# Reading an antibody interface with Tail protein X

The target, Tail protein X from Pseudomonadota: MTKRDPINYRVRNGERLDQIIYRHYDIKSDELSDILEFIYVSNPHLAAIKQPFKTPLTIFLPSLPELVKSQGVNLWD

The starting antibody Fv, VH and VL: VH: QVQLVQSGSEVKKPGASVTVSCKASGYNFTNYLLHWVRQAPGQGLEWIGWIAPGYGAANYGQKFEDRVSMTRETSISTAYMELRSLRSDDTAVYYCLTRVFTRGASYYYWGQGTLVTVSS VL: DIQMTQSPSTLSASVGDRVTITCRASQTVLGSLAWYQQKPGKAPNILIYKASRLANGVPARFSGGGSGTEFTLTISGLQPDDFATYYCQQYLFKPLTFGQGTKVEIK

In silico complex, binder last:
């Protein structure tokens, strides 16, 4: 579920952010790095946290259309 | 057009601190990470860290954690990198960079670089 | 930390040659790999991102390939403007890391 509702995801011990993104979002592999940076922008607490993650940790996973569409073609293209 | 314009070159003595600024224009400054990278003369590139300009949260490479601070002033779309306790091997060109992306494309913007020379 | 190892360190070539530079990551970077060109005194310029995507304005003679831990940059029909130093970079995991560089020199 990538387009409807943002969620707060409770991380499982030993997960990496790329694994969480791949599992949660319907994305192509070449979009992974963009979503990673977007997650960091949306989750300030992650700046200081090493991977793989240790519990407890909760990550906000925003809706992709909400994040990508608003910044789109007319501003950066 | 997107631009990252950095502050001018600096000459410092060992033990001093330096702050390099990076003024962004042409994109929404708070929507993308801003990275700092350096390059010593004749050497490769070394990532220092990034700042998330909206919240001001920063992530530093472990090598720099004890000596670097990254901040920003969102009202003037400017990022700052302070490196403390300088030593001669900190002599390098310091770059800011950002990656601005849509679903269709990514665009990479680098500042022009700021030479920091540390000598006695 | 993910180590990025380029080969060769230096490459001598002539205009018109096809050259290939390789980059090995110490673990998978899931396609989050960029290639840069740098000339003396200038900031690096992006050539390839997402392992194989040609950046805007980059000539079609540049191409990126590979997956997993093994990546290549290929220049088909080397031009005088292509004599420079090339870097790979992974940007999936912190710290973001660069290869040590490959200098492409005129033979």
């Amino acid at each position: 579920m990538t387009k409807r509702d943002p969620i707060n995801y409770r991380v499982r011990n030993g997960e990496r952010l790329d694994q969480i993104i791949y599992r949660h979002y319907d994305i192509k592999s070449d979009e992974l790095s963009d979503i990673l940076e977007f997650i960091y922008v949306s989750n300030p607490h992650l700046a200081a946290i090493k991977q793989p993650f240790k519990t407890p940790l909760t990550i906000f996973l925003p809706s992709l259309p909400e994040l990508v569409k608003s910044q789109g073609v007319n501003l950066w293209d | 057009q997107v631009q990252l314009v950095q502050s001018g070159s600096e000459v410092k003595k060992p033990g001093a601190s330096v702050t390099v600024s990076c003024k962004a224009s042409g994109y929404n400054f708070t929507n993308y990470l801003l990275h700092w990278v350096r390059q010593a003369p004749g050497q490769g590139l070394e990532w220092i860290g990034w700042i998330a300009p909206g919240y001001g949260a920063a992530n530093y490479g472990q090598k720099f954690e004890d000596r670097v601070s990254m901040t920003r002033e969102t009202s003037i779309s400017t990022a700052y990198m302070e490196l403390r306790s300088l030593r001669s091997d900190d002599t390098a060109v310091y770059y800011c960079l950002t990656r601005v992306f849509t679903r269709g494309a990514s665009y990479y913007y680098w500042g022009q670089g700021t030479l920091v020379t540390v000598s006695s | 930390d993910i180590q990025m190892t380029q080969s060769p360190s230096t490459l001598s070539a002539s205009v018109g040659d096809r050259v290939t530079i390789t980059c090995r990551a110490s673990q998978t970077v899931l396609g989050s790999l960029a290639w840069y060109q740098q000339k003396p005194g200038k900031a690096p310029n992006i050539l390839i991102y997402k392992a194989s995507r040609l950046a805007n304005g980059v000539p079609a003679r540049f191409s990126g390939g590979g997956s997993g831990t093994e990546f290549t940059l290929t220049i088909s029909g080397l031009q005088p403007d292509d004599f420079a130093t090339y870097y790979c970079q992974q940007y999936l995991f912190k710290p973001l890391t660069f290869g040590q560089g490959t200098k492409v020199e005129i033979k």

The site centres on a largely helical stretch from S29 to A47, offering acidic side chains (D30, D34, E37) beside a nonpolar patch (Y40, V41, P44). Numbering runs sequentially along each chain. Antibody residues are marked VH or VL, and unmarked residues are the target's.

All structures and outcomes here are computer predictions, not measurements. Each round is compared with the working design, the best so far.

## The heavy-chain loops and their light-chain neighbours

Round 1 swaps three tyrosines: VH Y27P, Y55L and Y107H. The original rings lie against W76, P44 and D77 respectively, with VH Y107 also hydrogen bonding to D77. The variant is expected to be a far weaker binder. It cannot be placed reliably on the target, and losing several broad ring surfaces together may be why.

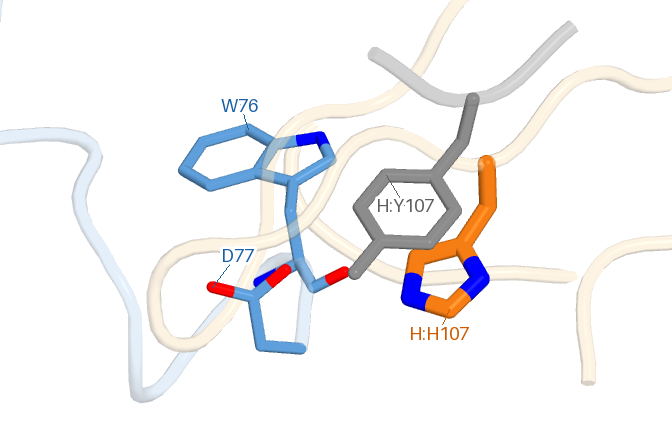
VH Y107H near W76 and D77, laid onto the earlier pose, with the old side chain gray, the new one orange and target residues blue. In every panel, a dashed line is a polar contact in that particular model; some don't hold up in repeat predictions, and the text doesn't count them.

Round 2 combines VH S106D and Y107D with VL L92F. VH S106 grazes D34, VH Y107 bonds to D77, and VL L92 rests against L32 and L36. Predicted binding is far weaker, with no dependable pose. The new carboxylates replace residues beside target aspartates, so charge repulsion is plausible.

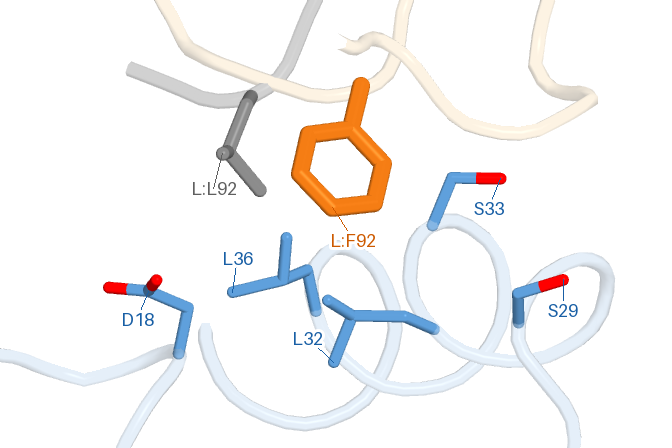
VL L92F with D18, S29, L32, S33 and L36.

Round 3 tries VH L33W, S106T and Y107T with VL L30Y. VH L33 sits against E37, Y40 and V41, VH S106 and Y107 neighbour D34 and D77, and VL L30 brushes D18, Y22, S29 and L32. A weaker binder is expected. The pose shifts: VH W33 meets Y40, L46 and A47, VL Y30 meets S29, and VH T107 loses D77. VH W50 also leaves Y40, suggesting that the added tryptophan crowds this patch.

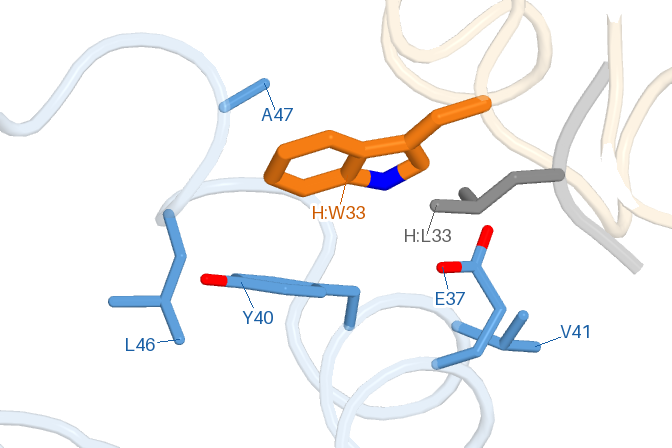
VH L33W with E37, Y40, V41, L46 and A47.

In round 4 the swaps are VH Y27D and F101H, and VL R53K and Y91R. VH Y27 touches W76, VH F101 covers D34 and E37, VL R53 forms a salt bridge with D30, and VL Y91 lies against S33. This should be a far weaker binder by prediction, and its placement is uncertain. Making three aromatic positions more polar may sacrifice too much close packing.

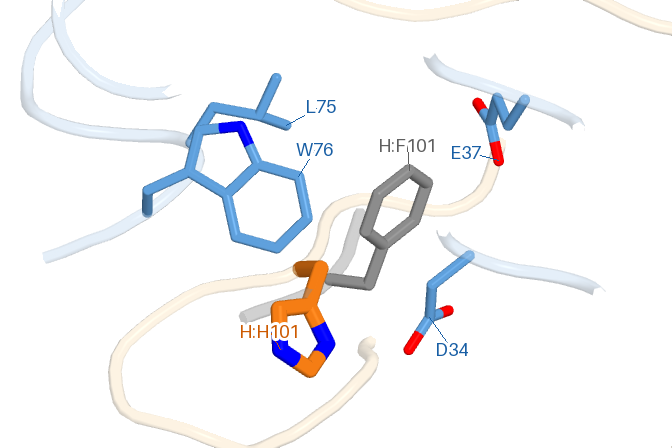
VH F101H with D34, E37, L75 and W76.

Round 5 brings VH T102Y, VH Y107D and VL S32R. VH T102 skims D34 and V73, VH Y107 bonds to D77, and VL S32 just reaches S33. Again a far weaker binder is expected, with no trustworthy pose. Bulky replacements for small residues could clash, and the aspartate could repel D77.

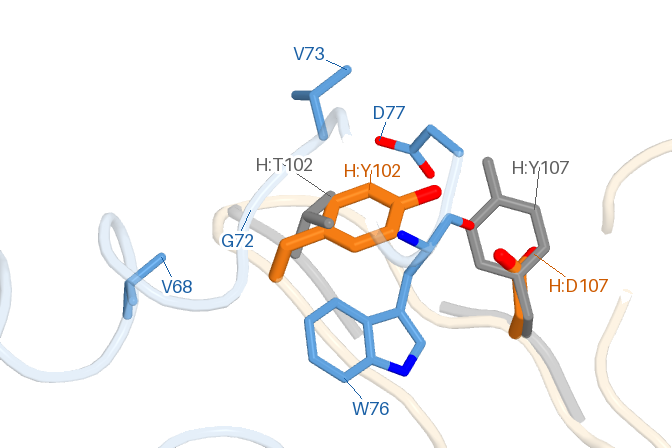
VH T102Y and Y107D laid onto the earlier pose, with V68, G72, V73, W76 and D77.

Round 6 makes VH A57L, VH S106H and VL F93D, whose original residues touch P44, D34 (lightly) and D18. The prediction is a far weaker binder without a settled position. Leucine may be too large beside P44, or the new carboxylate may be unwelcome near D18.

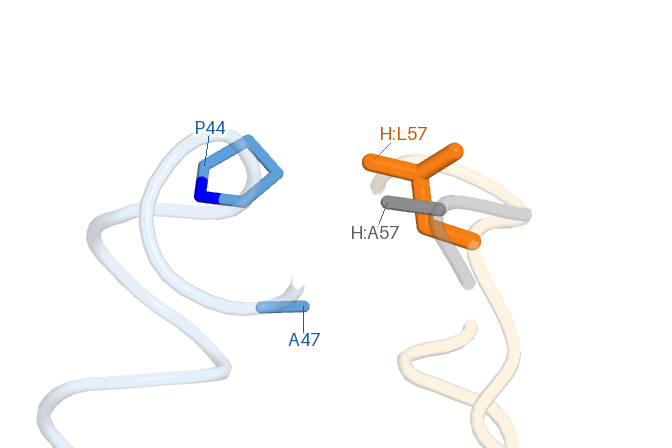
VH A57L with P44 and A47.

## Around E37 and the CDR-H3 loop

Round 7 pairs VH Y27K with VL L96W. VH Y27 rests on W76, while VL L96 makes no lasting target contact. The variant is expected to be a far stronger binder and becomes the working design. VH K27 lets go of the target, and VL W96 only grazes E37. The pose shifts, bringing VL L30 onto S29 and taking VL F93 off D18. These contacts hardly explain the gain, though tryptophan might brace the loops where VH and VL meet.

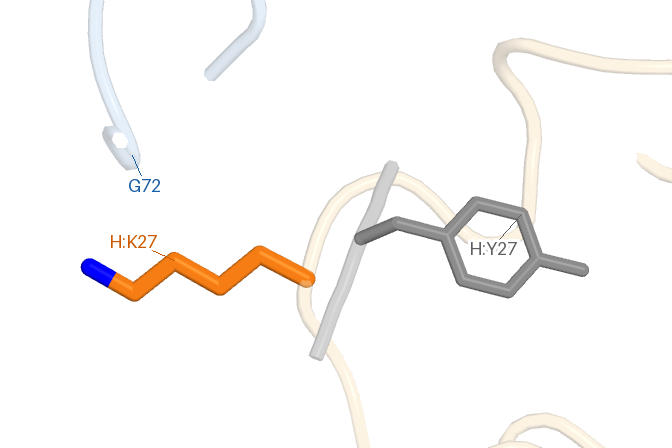
VH Y27K near G72, with the old binder laid onto the new pose.

Round 8 applies VH K27Y, A52N, T102S and A105V. VH K27 and A105 have no consistent target contact, VH A52 brushes Y40, and VH T102 now lies against W76. A stronger binder is expected, and all four swaps carry forward. VH N52 hydrogen bonds to the backbone of Y40 and V41, which alanine's methyl group cannot do, making it a likely contributor. VH S102 keeps W76, VH Y27 and V105 stay clear, and another pose shift returns VL F93 to D18.

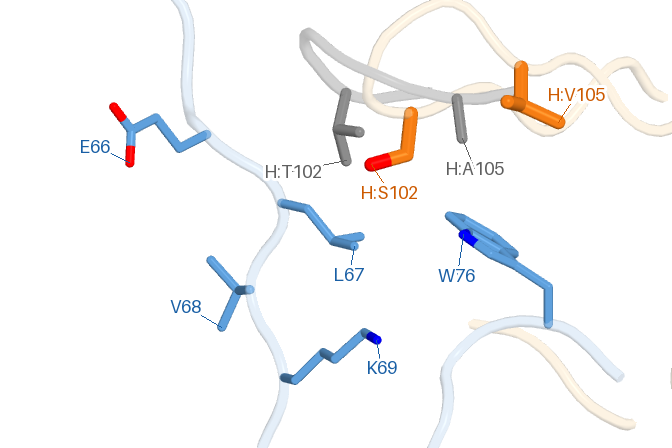
VH T102S and A105V with E66, L67, V68, K69 and W76.

Round 9 introduces VH R99K, VH Y108F and VL G31Y. Of the old residues only VH R99 engages the target, through salt bridges to D34 and E37. Predicted binding is stronger, so this becomes the working design. VH K99 keeps those bridges and hydrogen bonds to S33, VL Y31 settles against D30, and VH F108 stays out of contact. VH F101 gains F38, while VL K50 loses its bridge to D34. Extra packing with the central charge preserved may account for the gain.

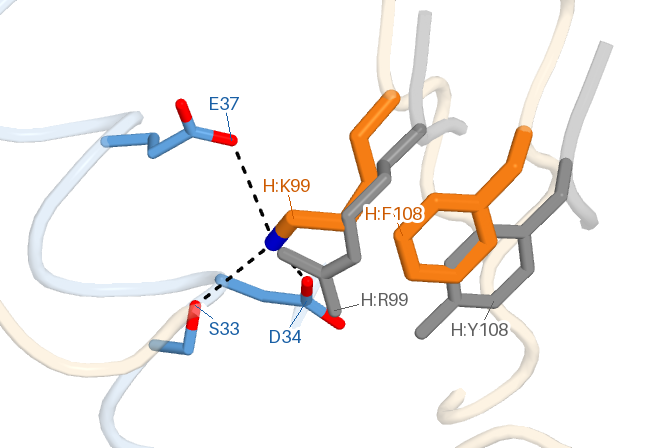
VH R99K and Y108F with S33, D34 and E37.

Round 10 tests VH N28T, VH R103G and VL F93Y. VH N28 is now clear of the target, VH R103 has a salt bridge to E66 and a backbone hydrogen bond to L67, and VL F93 touches D18. The variant is expected to bind about equally well, and the working design stays. VH G103 merely skims E66 and K69, while the hydroxyl of VL Y93 allows a hydrogen bond to D18. Loss and gain may cancel, or both may matter little.

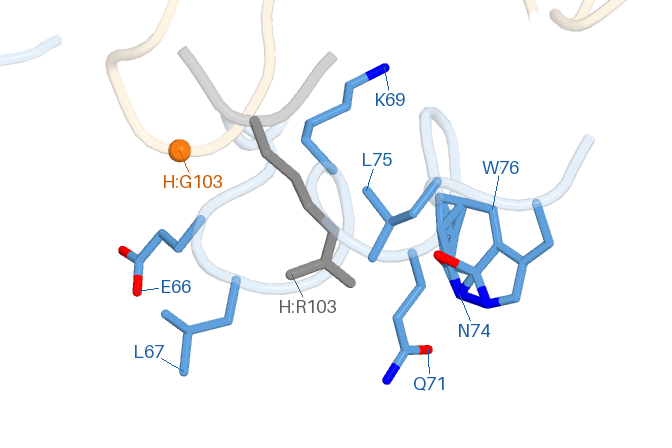
VH R103G with E66, L67, K69, Q71, N74, L75 and W76.

## The P44 patch and the L32–S33 face

Round 11 swaps VH Y55S and VL L92P. VH Y55 lies against P44, and VL L92 against L32 and S33. The pair gives what is expected to be a far weaker binder. VH S55 still reaches P44, but VL P92 only brushes its neighbours. Despite new light-chain contacts with S29, D30 and D34, VH N52 loses its bond to Y40 and VH K99 its bridge to E37. Smaller side chains at both flanks may loosen the centre.

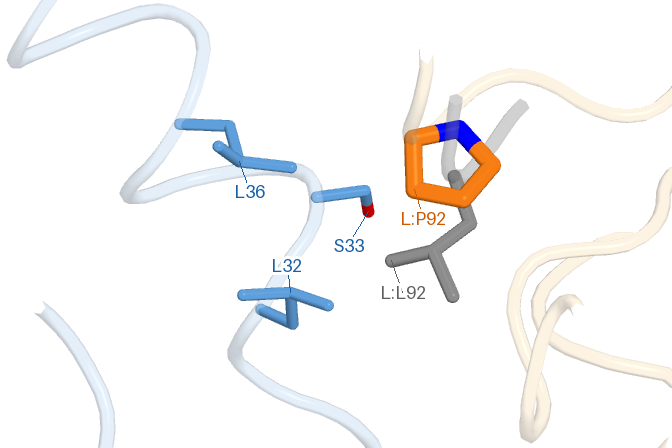
VL L92P with L32, S33 and L36.

Round 12 makes VH Y55N, F101R, S102G and Y107F. VH Y55 touches P44, and VH F101 spans D34, E37, F38 and V68. VH S102 shares a backbone hydrogen bond with L67, and VH Y107 grazes L75. Binding is predicted to be far weaker. VH N55 keeps P44, but VH R101 retains only D34, and VH G102 and F107 disengage. Although acids lie nearby, arginine forms no salt bridge, suggesting that this position needs nonpolar surface more than charge.

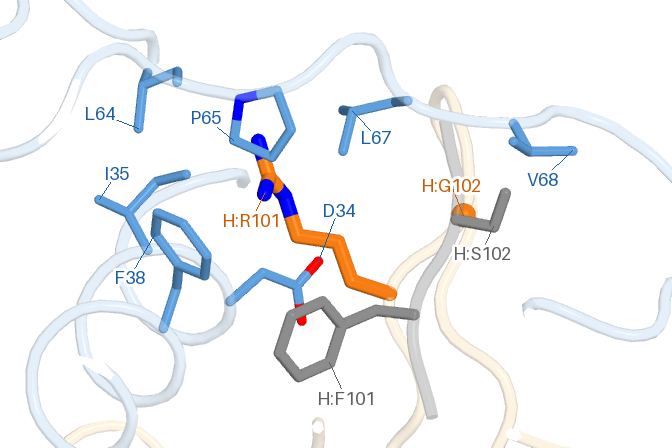
VH F101R and S102G with D34, I35, F38, L64, P65, L67 and V68.

Round 13 combines VH N31D and N52K with VL Y91F and L92F. VH N31 brushes V41, VH N52 bonds to the Y40 and V41 backbone, VL Y91 holds S33 through packing and a backbone hydrogen bond, and VL L92 meets L32 and S33. A far weaker binder is expected, with no reliable placement. Lysine may be too long to replace asparagine's bonds, and phenylalanine too bulky beside L32.

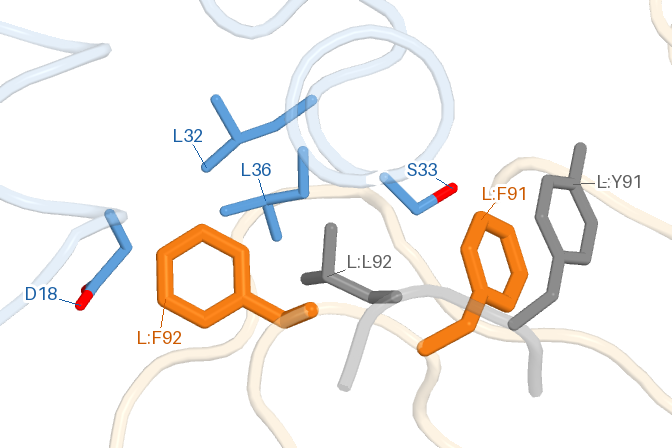
VL L92F and Y91F with D18, L32, S33 and L36.

Round 14 uses VH Y55F and S102T with VL S32R and L92V. The old residues touch P44, the L67 backbone, S33 (lightly), and L32 and S33, respectively. The result is expected to be a far weaker binder, and its pose is unresolved. Three swaps are conservative, so suspicion falls on the large VL R32, also present in round 5, but neither round isolates it.

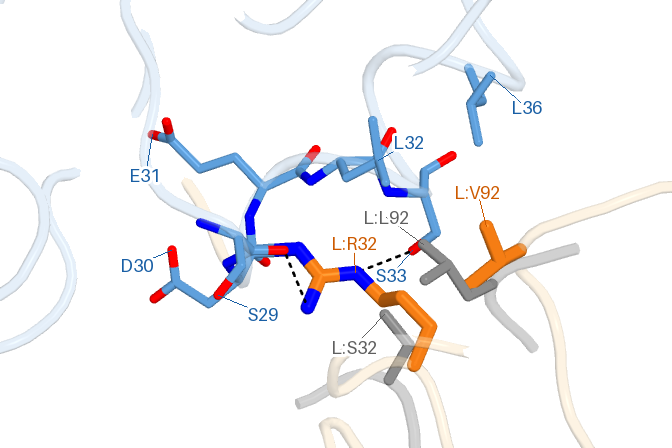
VL S32R and L92V with S29, D30, E31, L32, S33 and L36.

## The Y40 backbone and the ends of the site

Round 15 restores two starting residues with VH N52A and VL W96L. VH N52 bonds to the Y40 and V41 backbone, and VL W96 grazes E37. Prediction makes this a far weaker binder. VH A52 only brushes its partners and VL L96 loses contact. Elsewhere, VH H35 loses its hydrogen bond to E37, VL Y91 its bond to S33, and VH F101 its contact with F38. The pair appears to support the wider interface, though their shares cannot be separated.

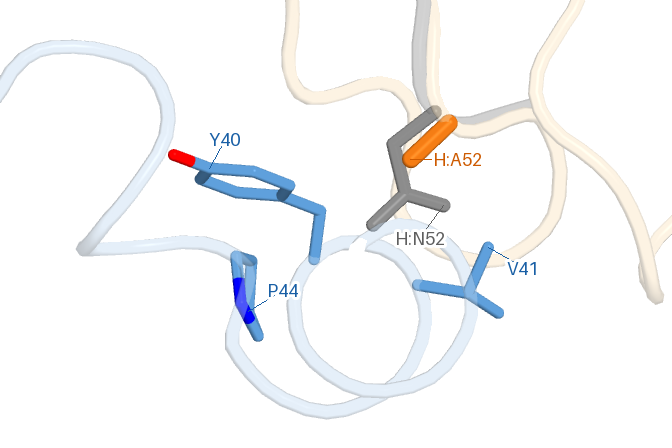
VH N52A with Y40, V41 and P44.

Round 16 repeats VH N52A and VL W96L, adding VH V105K and Y107F. VH V105 is off the target, and VH Y107 skims L75. This too is expected to be a far weaker binder. VH K105 finds no partner. VH F107 settles against L75 and VL S32 bonds to S33, but the bonds from VH N52, VH H35 and VL Y91 disappear again. The new contacts apparently cannot compensate.

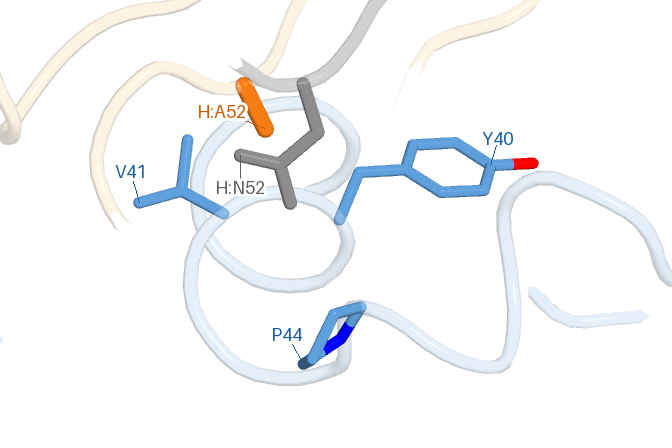
VH N52A in this variant, with Y40, V41 and P44.

Round 17 makes VH R103G and VL F93Y, replacing the arginine that holds E66 and L67 and the ring against D18. Expected binding is essentially unchanged, and the working design stands. VH G103 disengages, while VL Y93 again bonds to D18. The match with round 10 suggests that VH N28T mattered little there.

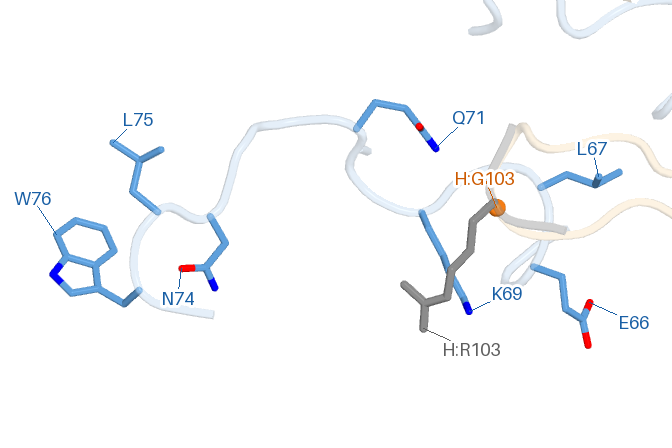
VH R103G in this variant, with E66, L67, K69, Q71, N74, L75 and W76.

## The whole interface

The best design comes from round 9. It carries VH A52N, R99K, T102S, A105V and Y108F with VL G31Y and L96W. Its interface is confidently modelled, and it is expected to be a far stronger binder than the start.

Its sequence: VH: QVQLVQSGSEVKKPGASVTVSCKASGYNFTNYLLHWVRQAPGQGLEWIGWINPGYGAANYGQKFEDRVSMTRETSISTAYMELRSLRSDDTAVYYCLTKVFSRGVSYFYWGQGTLVTVSS VL: DIQMTQSPSTLSASVGDRVTITCRASQTVLYSLAWYQQKPGKAPNILIYKASRLANGVPARFSGGGSGTEFTLTISGLQPDDFATYYCQQYLFKPWTFGQGTKVEIK

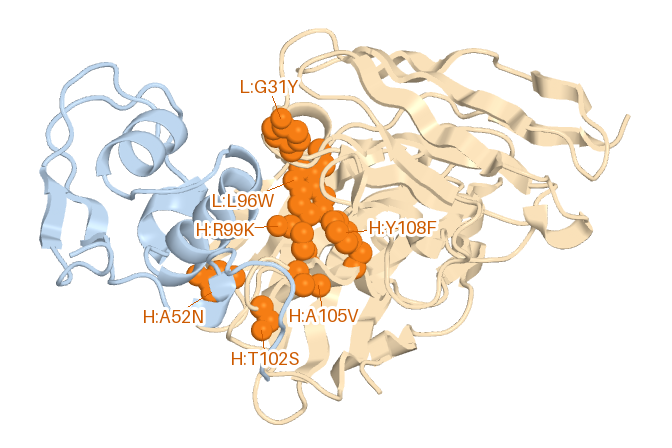
The final complex, with the target pale blue, the binder pale orange and side chains that differ from the start as orange spheres.

The predictions favor meeting the acidic helix with positive or hydrogen-bonding side chains: VH K99 at D34 and E37, VH H35 at E37, and VL R53 at D30. They also favor aromatic cover from VH F101, VL Y31 and VL Y91, with leucine at VL 92 against L32. Around Y40, V41 and P44, the preferred arrangement is a moderate-sized VH L33, rings at VH 50 and 55, a small VH A57, and an asparagine at VH 52 that reaches the target backbone. That asparagine and VL W96 are best kept together. CDR-H3 also bonds to the L67 and K69 backbone, although VH R103 appears replaceable when VL F93Y accompanies the swap.

Since swaps always came in groups, the warnings remain inferences. The predictions argue against carboxylates near target acids, added bulk at VH 33, VH 57 or VL 32, polar replacements for VH F101, and disturbing VH Y55 or VL L92.